# Reading a nanobody interface on ClpC

The binder covers a surface of helices and loops where hydrophobic side chains lie beside charged ones. That surface belongs to a putative ClpC, the ATP-binding subunit of the Clp protease, from Dictyoglomus.

Target (possibly a single domain): MKTLKFRSESIISSAEELVLSFSSPSMDAEHLLLSIINDKNNGACKILKKIGIDLGRIKAELERELKAQKTNQYDLSPISQKVFKILDYAQSFAKEMGKEIIDAEHLLLGILKESTSFASKLLLDNGVSIEKVLKEIKS

Starting nanobody: QVQLVESGGGLVQAEGSLRLSCLVSGDIGIFQVLGWYRQAPGKQREFVARILLFDRLAYADSVRGRFTISKDNSKKTLYLQMGSLQPEDTAVYYCRLEGTDDYWGQGTQVTVSS

Here is the predicted structure of the unmutated complex.
């Protein structure tokens, strides 16, 4: 079983802390994206800034969504299935780029590829597409 | 397709020990959460122990300090070492693999006699 390294590990660890902080039922794409934004100094944030995205606004929208998600359920699933799909996509993107390590920009691509989460829709509504992210990575 | 096969259940006296095994077969993804759950007669299935991403371990309060979850990636096997067993631990124990799909084993019976 392959382990994430570097930025991806700290991003996922911080996402776990966000699940607790927001009393979320499980880790979801919103926690991943919020964790990326809170980390600030990563390839995903650099790309989003170059595309012209206001990270502060995106952060506020994510926090509003997570606060509105109220749950006191006894959840048997600590990680949503969307997150597993996102991680699989991120691995595939990293592999296609000849990388052995999954970084923040691969997680961003994974979120966009999964496409059904509030996080992915928020990014799309703000003009972030897989094509734009890939162009910035390859430039 | 993924298959999970539990083994190691049985009848044991209170304060005894058992080791459960779960053989994982098939084409699994890279990212998974592996866990043990149990269901006593007339009760809801409950979480026992899990190995999260980056091998972080979590335990139900009722088993913390008595049970140890582990895995052997080369043997594709998940383990549950159960110590200081009590009659309350009597249940069918299920192995679970969570990834892009959710898989359960058929279960193995653990019976702890007083």

Numbering runs sequentially along each chain, without an antibody scheme. Every structure and binding change here is computed, and none has been checked by experiment. Each mutant is built on and compared with the reference, the best design so far. Substitutions are always in the binder, and the residues they contact are the target's.

## Q32W and R56N

Q: In CDR1, Q32 grazes M1 and F84. In CDR2, R56 hydrogen-bonds to S13 and forms a salt bridge with E16. Would this mutant beat the reference?

A: Probably not; it is predicted to fall short. W32 rests against M1, but N56 only brushes E16. The short, neutral asparagine loses both polar links, a likely cost.

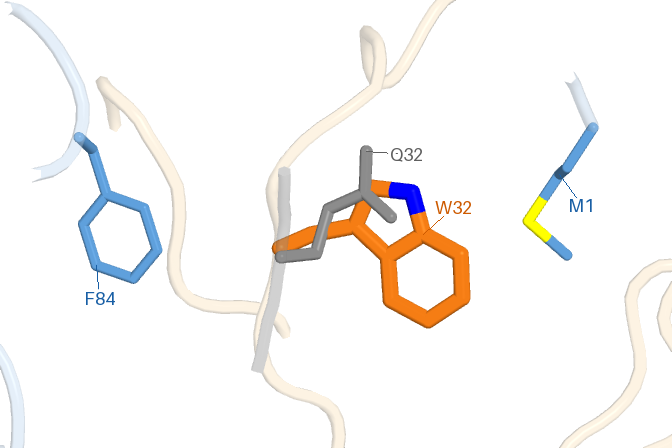
Q32W near target M1 and F84, with the old side chain gray, the new one orange and target residues blue. The close-ups each come from a single predicted structure, whose polar contacts are dashed; the description keeps to bonds found in a majority of the models.

## F54K and R56Q

Q: F54 in CDR2 lies against L4, E9 and I12, while R56 holds S13 and E16. Does this mutant lose affinity?

A: Yes, in the prediction. K54 pairs with E9 but gives up the hydrophobic contacts, and Q56 scarcely reaches E16. The new salt bridge apparently cannot repay these losses.

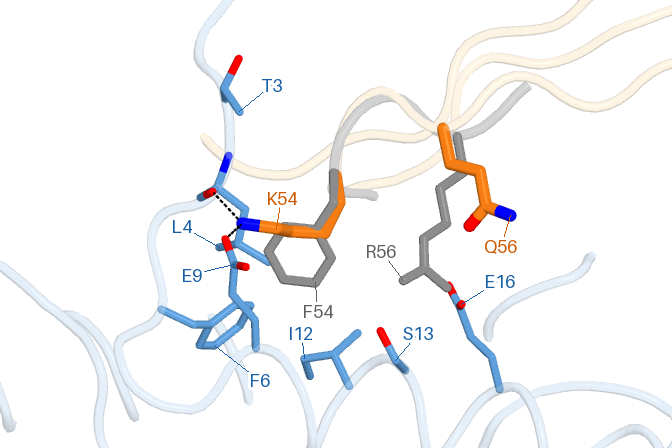
F54K and R56Q with target L4, E9, I12, S13 and E16.

## F31L and L53F

Q: F31 in CDR1 nestles among L4, L87, D88, Q91 and I102, and L53 in CDR2 touches I79. Is this mutant a weaker or stronger partner?

A: Weaker, the model suggests. F53 adds F84 and L87, but L31 reaches only L4, F6 and L87. Leucine may underfill the space the ring occupied.

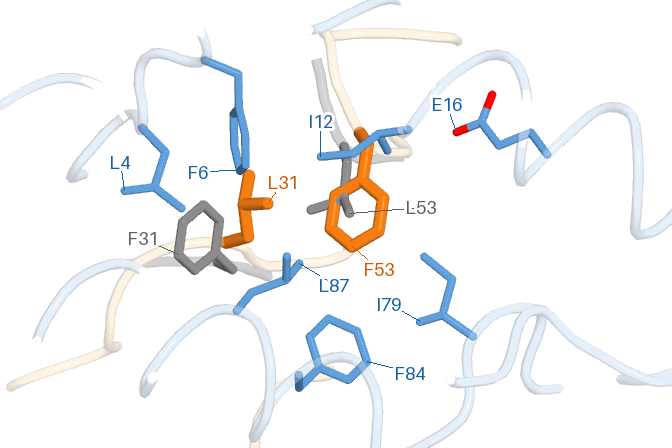
F31L and L53F with target L4, F6, I79, F84 and L87.

## F31N and R56L

Q: F31 sits by L4, L87 and I102, and R56 pairs with E16. Do these substitutions improve or worsen binding?

A: They are predicted to worsen it greatly. No reliable bound arrangement emerges, so there are no contacts to read. Removing a hydrophobic anchor and a salt bridge together is a plausible cause.

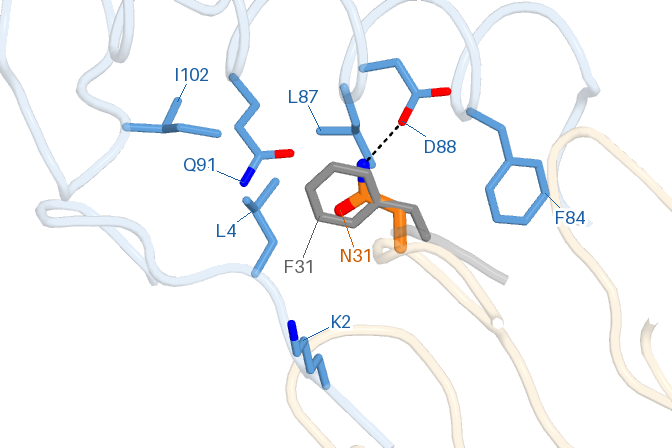
F31N with target L4, L87, D88, Q91 and I102.

## Q32H and E98L

Q: Q32 skims M1 and F84, and E98 in CDR3 leans on F84. Do these substitutions reduce affinity?

A: No, predicted affinity rises, and this becomes the reference. H32 remains peripheral, while L98 meets both P78 and F84, a nonpolar patch that probably suits leucine better than a charge. Elsewhere, binder F47 gains D75, R50 shifts its backbone hydrogen bond from L76 to D75, and the T100 backbone bonds to Q81. Neither substitution can claim sole credit.

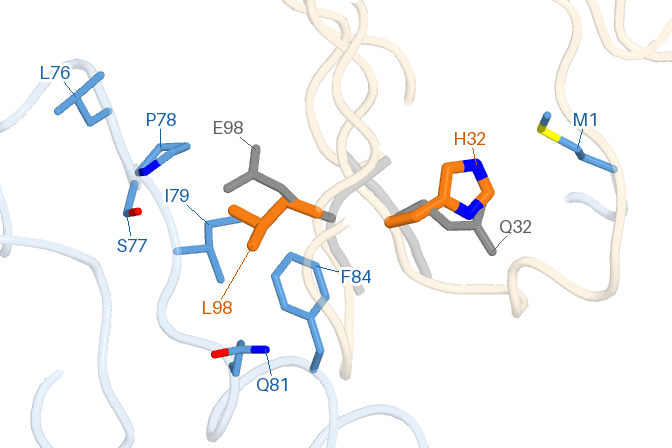
E98L and Q32H with target M1, P78 and F84.

## F31Y and L98I

Q: F31 is surrounded by L4, F6, L87, D88, Q91 and I102, and L98 covers P78 and F84. What does this pair do to binding?

A: It sharply weakens predicted binding. Y31 hydrogen-bonds to Q91 but loses F6, D88 and I102, suggesting that its hydroxyl fits poorly. I98 keeps leucine's partners, though binder F47 lets go of D75 and the Q81 bond passes from T100 to G99.

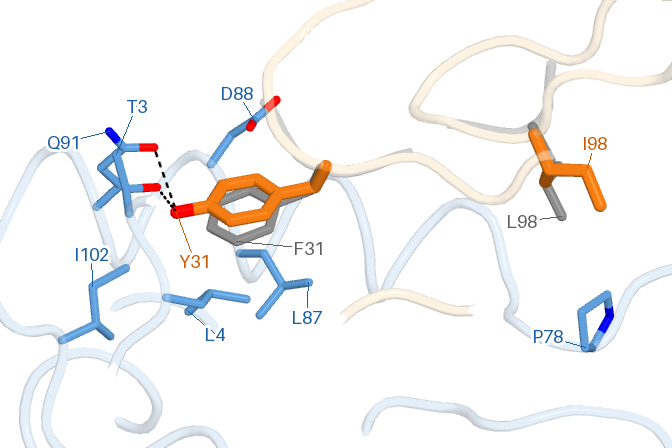
F31Y and L98I with target L4, P78, L87, Q91 and I102.

## G29P and G99S

Q: G29 in CDR1 has no lasting contact, and G99 in CDR3 lightly touches Q81 and F84. If built, would this mutant outperform the reference?

A: Most likely, by the prediction, and it becomes the new reference. The contacts are unchanged and do not explain the gain. Replacing flexible glycines may steady the loops.

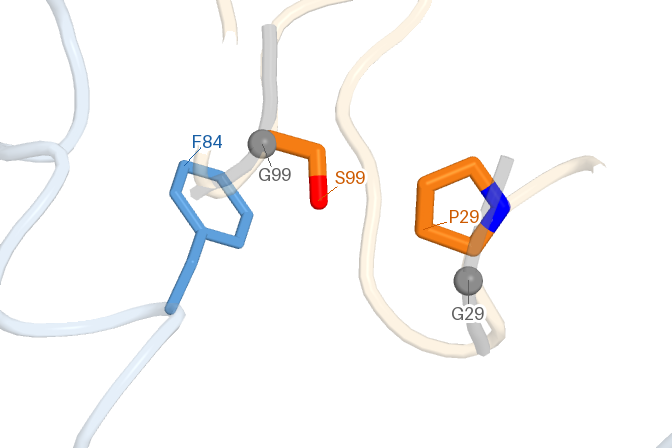
G99S and G29P with target F84.

## I30F and F31Y

Q: I30 in CDR1 just reaches Q91, while F31 contacts L4, F84, L87, D88, Q91 and I102. Is affinity lost?

A: Yes, computed affinity falls. F30 finds T3, and Y31 again bonds to Q91, this time losing L4, F84 and I102. A polar bond seems a poor trade for hydrophobic burial.

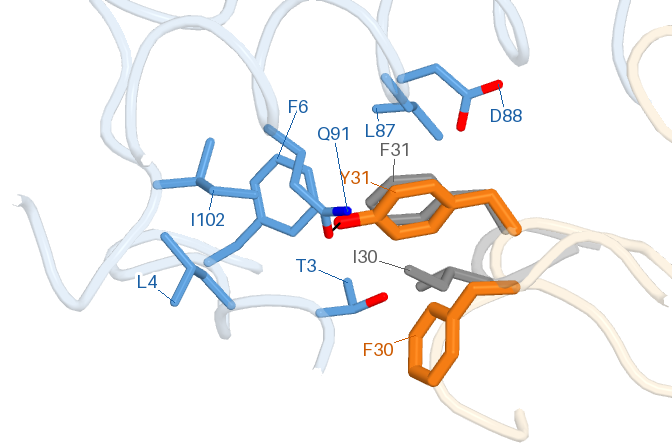
F31Y and I30F with target T3, L4, L87, Q91 and I102.

## R50K and F54Y

Q: R50 in CDR2 bonds to the D75 backbone and lies along D75 and P78. F54 meets L4, E9 and I12. Is the mutant a weaker or stronger partner?

A: Much weaker, as modelled. K50 keeps P78 and forms a salt bridge with D75, but the backbone bond goes, as does binder F47's contact with D75. Y54 loses L4. Arginine's branched tip and an unadorned phenyl ring may both matter.

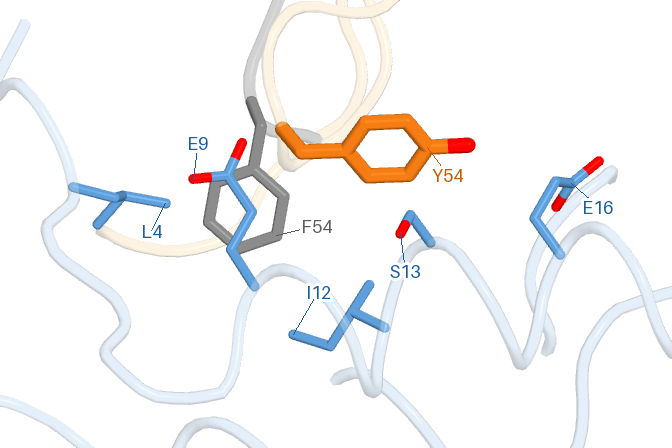
F54Y with target L4, E9 and I12.

## I30V and V33I

Q: In CDR1, I30 grazes Q91 and V33 rests on F84. Do these substitutions improve or worsen binding?

A: Neither; the prediction looks neutral, so the reference stays. V30 still grazes Q91. The longer I33 adds I79, but binder L98 loses P78, perhaps cancelling the gain.

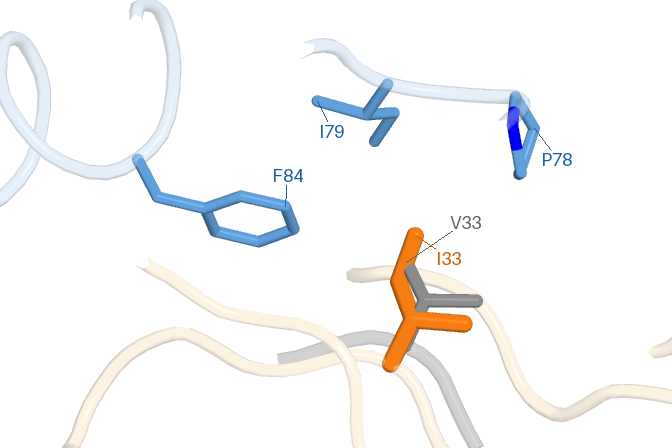
V33I with target P78, I79 and F84.

## L98Y and T100V

Q: L98 covers P78 and F84. T100 in CDR3 touches F84 and K85, with a backbone bond to Q81. Does this pair reduce affinity?

A: Yes, predicted affinity drops. V100 preserves threonine's contacts. Y98 leaves P78, lies against S77, Q81 and F84, and bonds to the I79 backbone. Binder R96 gains a bond to S77 while R50 loses its bond to D75, so the bulky ring may disturb its neighbours.

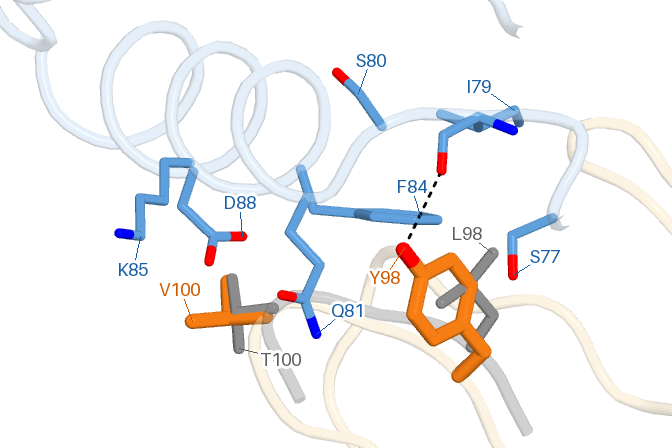
L98Y and T100V with target S77, I79, Q81, F84 and K85.

## F31V and S99V

Q: F31 spans from L4 to D88, Q91 and I102, while S99 skims Q81 and F84. What happens to binding?

A: It is predicted to weaken severely. V31 retains only L4, F84 and L87, and binder F47 loses D75. The V99 backbone bonds to Q81 and binder I30 picks up K2 and L4, but valine is probably too small to replace the ring.

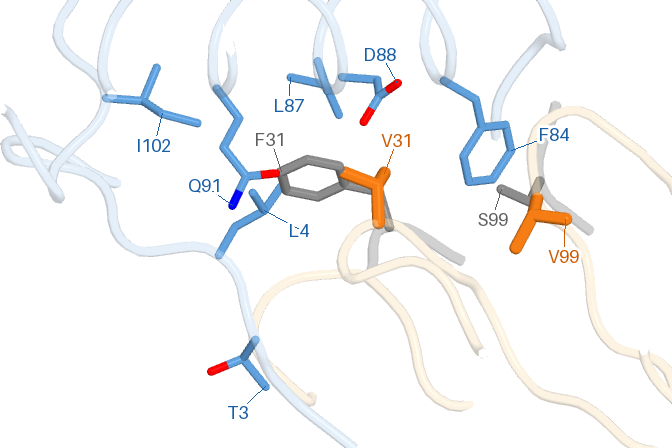
F31V and S99V with target L4, F84, L87, Q91 and I102.

## V33I and R96S

Q: V33 rests on F84, and R96 in CDR3 bonds to the L76 backbone. Would this mutant bind better than the reference?

A: Most likely, the model says, and it takes over as the reference. I33 reaches P78, I79 and F84, while S96 makes no lasting contact. Binder R50 returns to the L76 backbone, W104 meets L76 and L98 meets S77, as F47 and L52 lose contacts. V33I was neutral alongside I30V, so shrinking R96 may be what lets this region settle, though it is never tested alone.

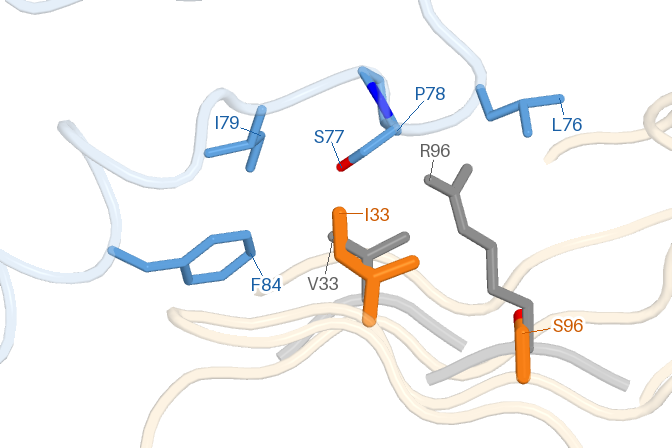
V33I and R96S with target L76, S77, P78, I79 and F84.

## A58D and T100V

Q: A58 in CDR2 stays clear of the target, and T100 touches F84 and K85. Does the mutant lose affinity?

A: No, predicted affinity is about the same, and the reference stands. D58 also stays clear. V100 keeps both contacts and adds a backbone bond to Q81, suggesting that threonine's hydroxyl is dispensable.

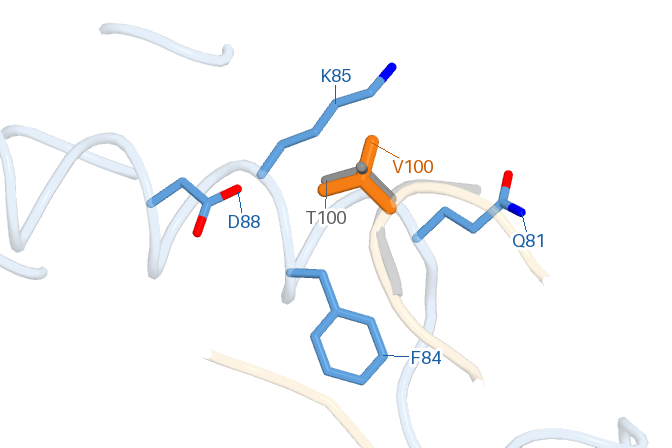
T100V with target Q81, F84 and K85.

## R50S and T100I

Q: R50 bonds to the L76 backbone and lies over P78, while T100 touches F84 and K85. Is this mutant a weaker or stronger partner?

A: Far weaker, in the prediction. I100 adds D88 and a backbone bond to Q81, but S50 loses touch with the target. Serine's short reach is the likelier cause.

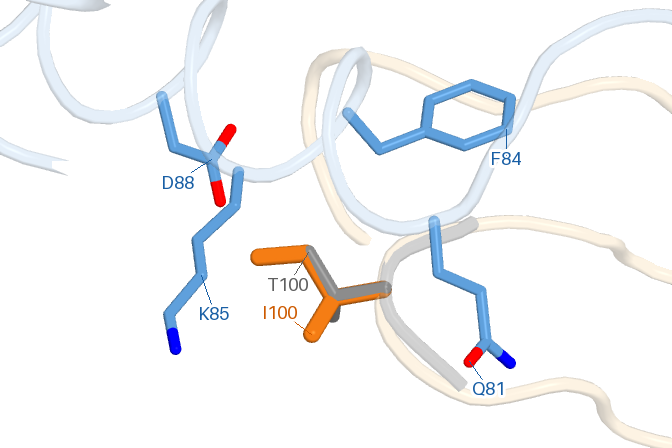
T100I with target Q81, F84, K85 and D88.

## What this target wants

The best design carries G29P, Q32H, V33I, R96S, E98L and G99S. Its interface is confidently modelled, and it is predicted to bind far better than the starting nanobody.

Final nanobody: QVQLVESGGGLVQAEGSLRLSCLVSGDIPIFHILGWYRQAPGKQREFVARILLFDRLAYADSVRGRFTISKDNSKKTLYLQMGSLQPEDTAVYYCSLLSTDDYWGQGTQVTVSS

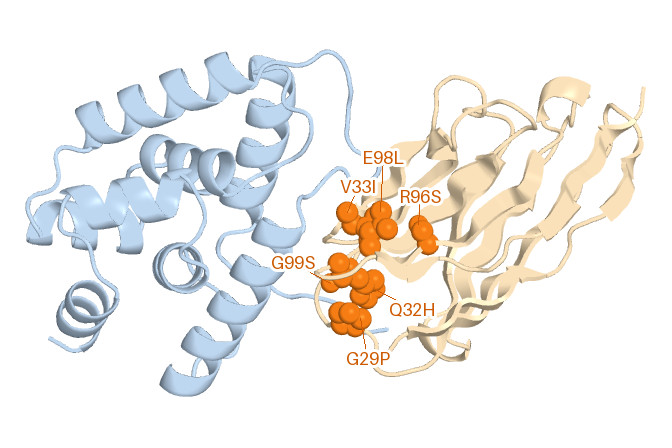
The final complex, with the target pale blue, the binder pale orange and side chains that differ from the start as orange spheres.

Substitutions came in pairs, so preferences at single positions are inferences. The predictions favor phenylalanine at binder position 31, among target L4, F6, F84, L87 and I102, and at 54, against target F6, E9 and I12. They favor arginine at 50 for the target backbone around L76, and at 56 for target E16. Binder Y37 and W104 also hold target L76.

Near the target's stretch from S77 to F84, they favor isoleucine at binder 33, leucine at 98 and a small residue at 96. Proline at 29 and serine at 99 appear helpful together, and 100 accepts threonine or valine.

The predictions argue against shrinking or adding a hydroxyl to binder F31, making F54 polar, replacing R50 or R56, and putting tyrosine at 98. Mutants that trade these residues for a new hydrogen bond or salt bridge all fare worse in the model.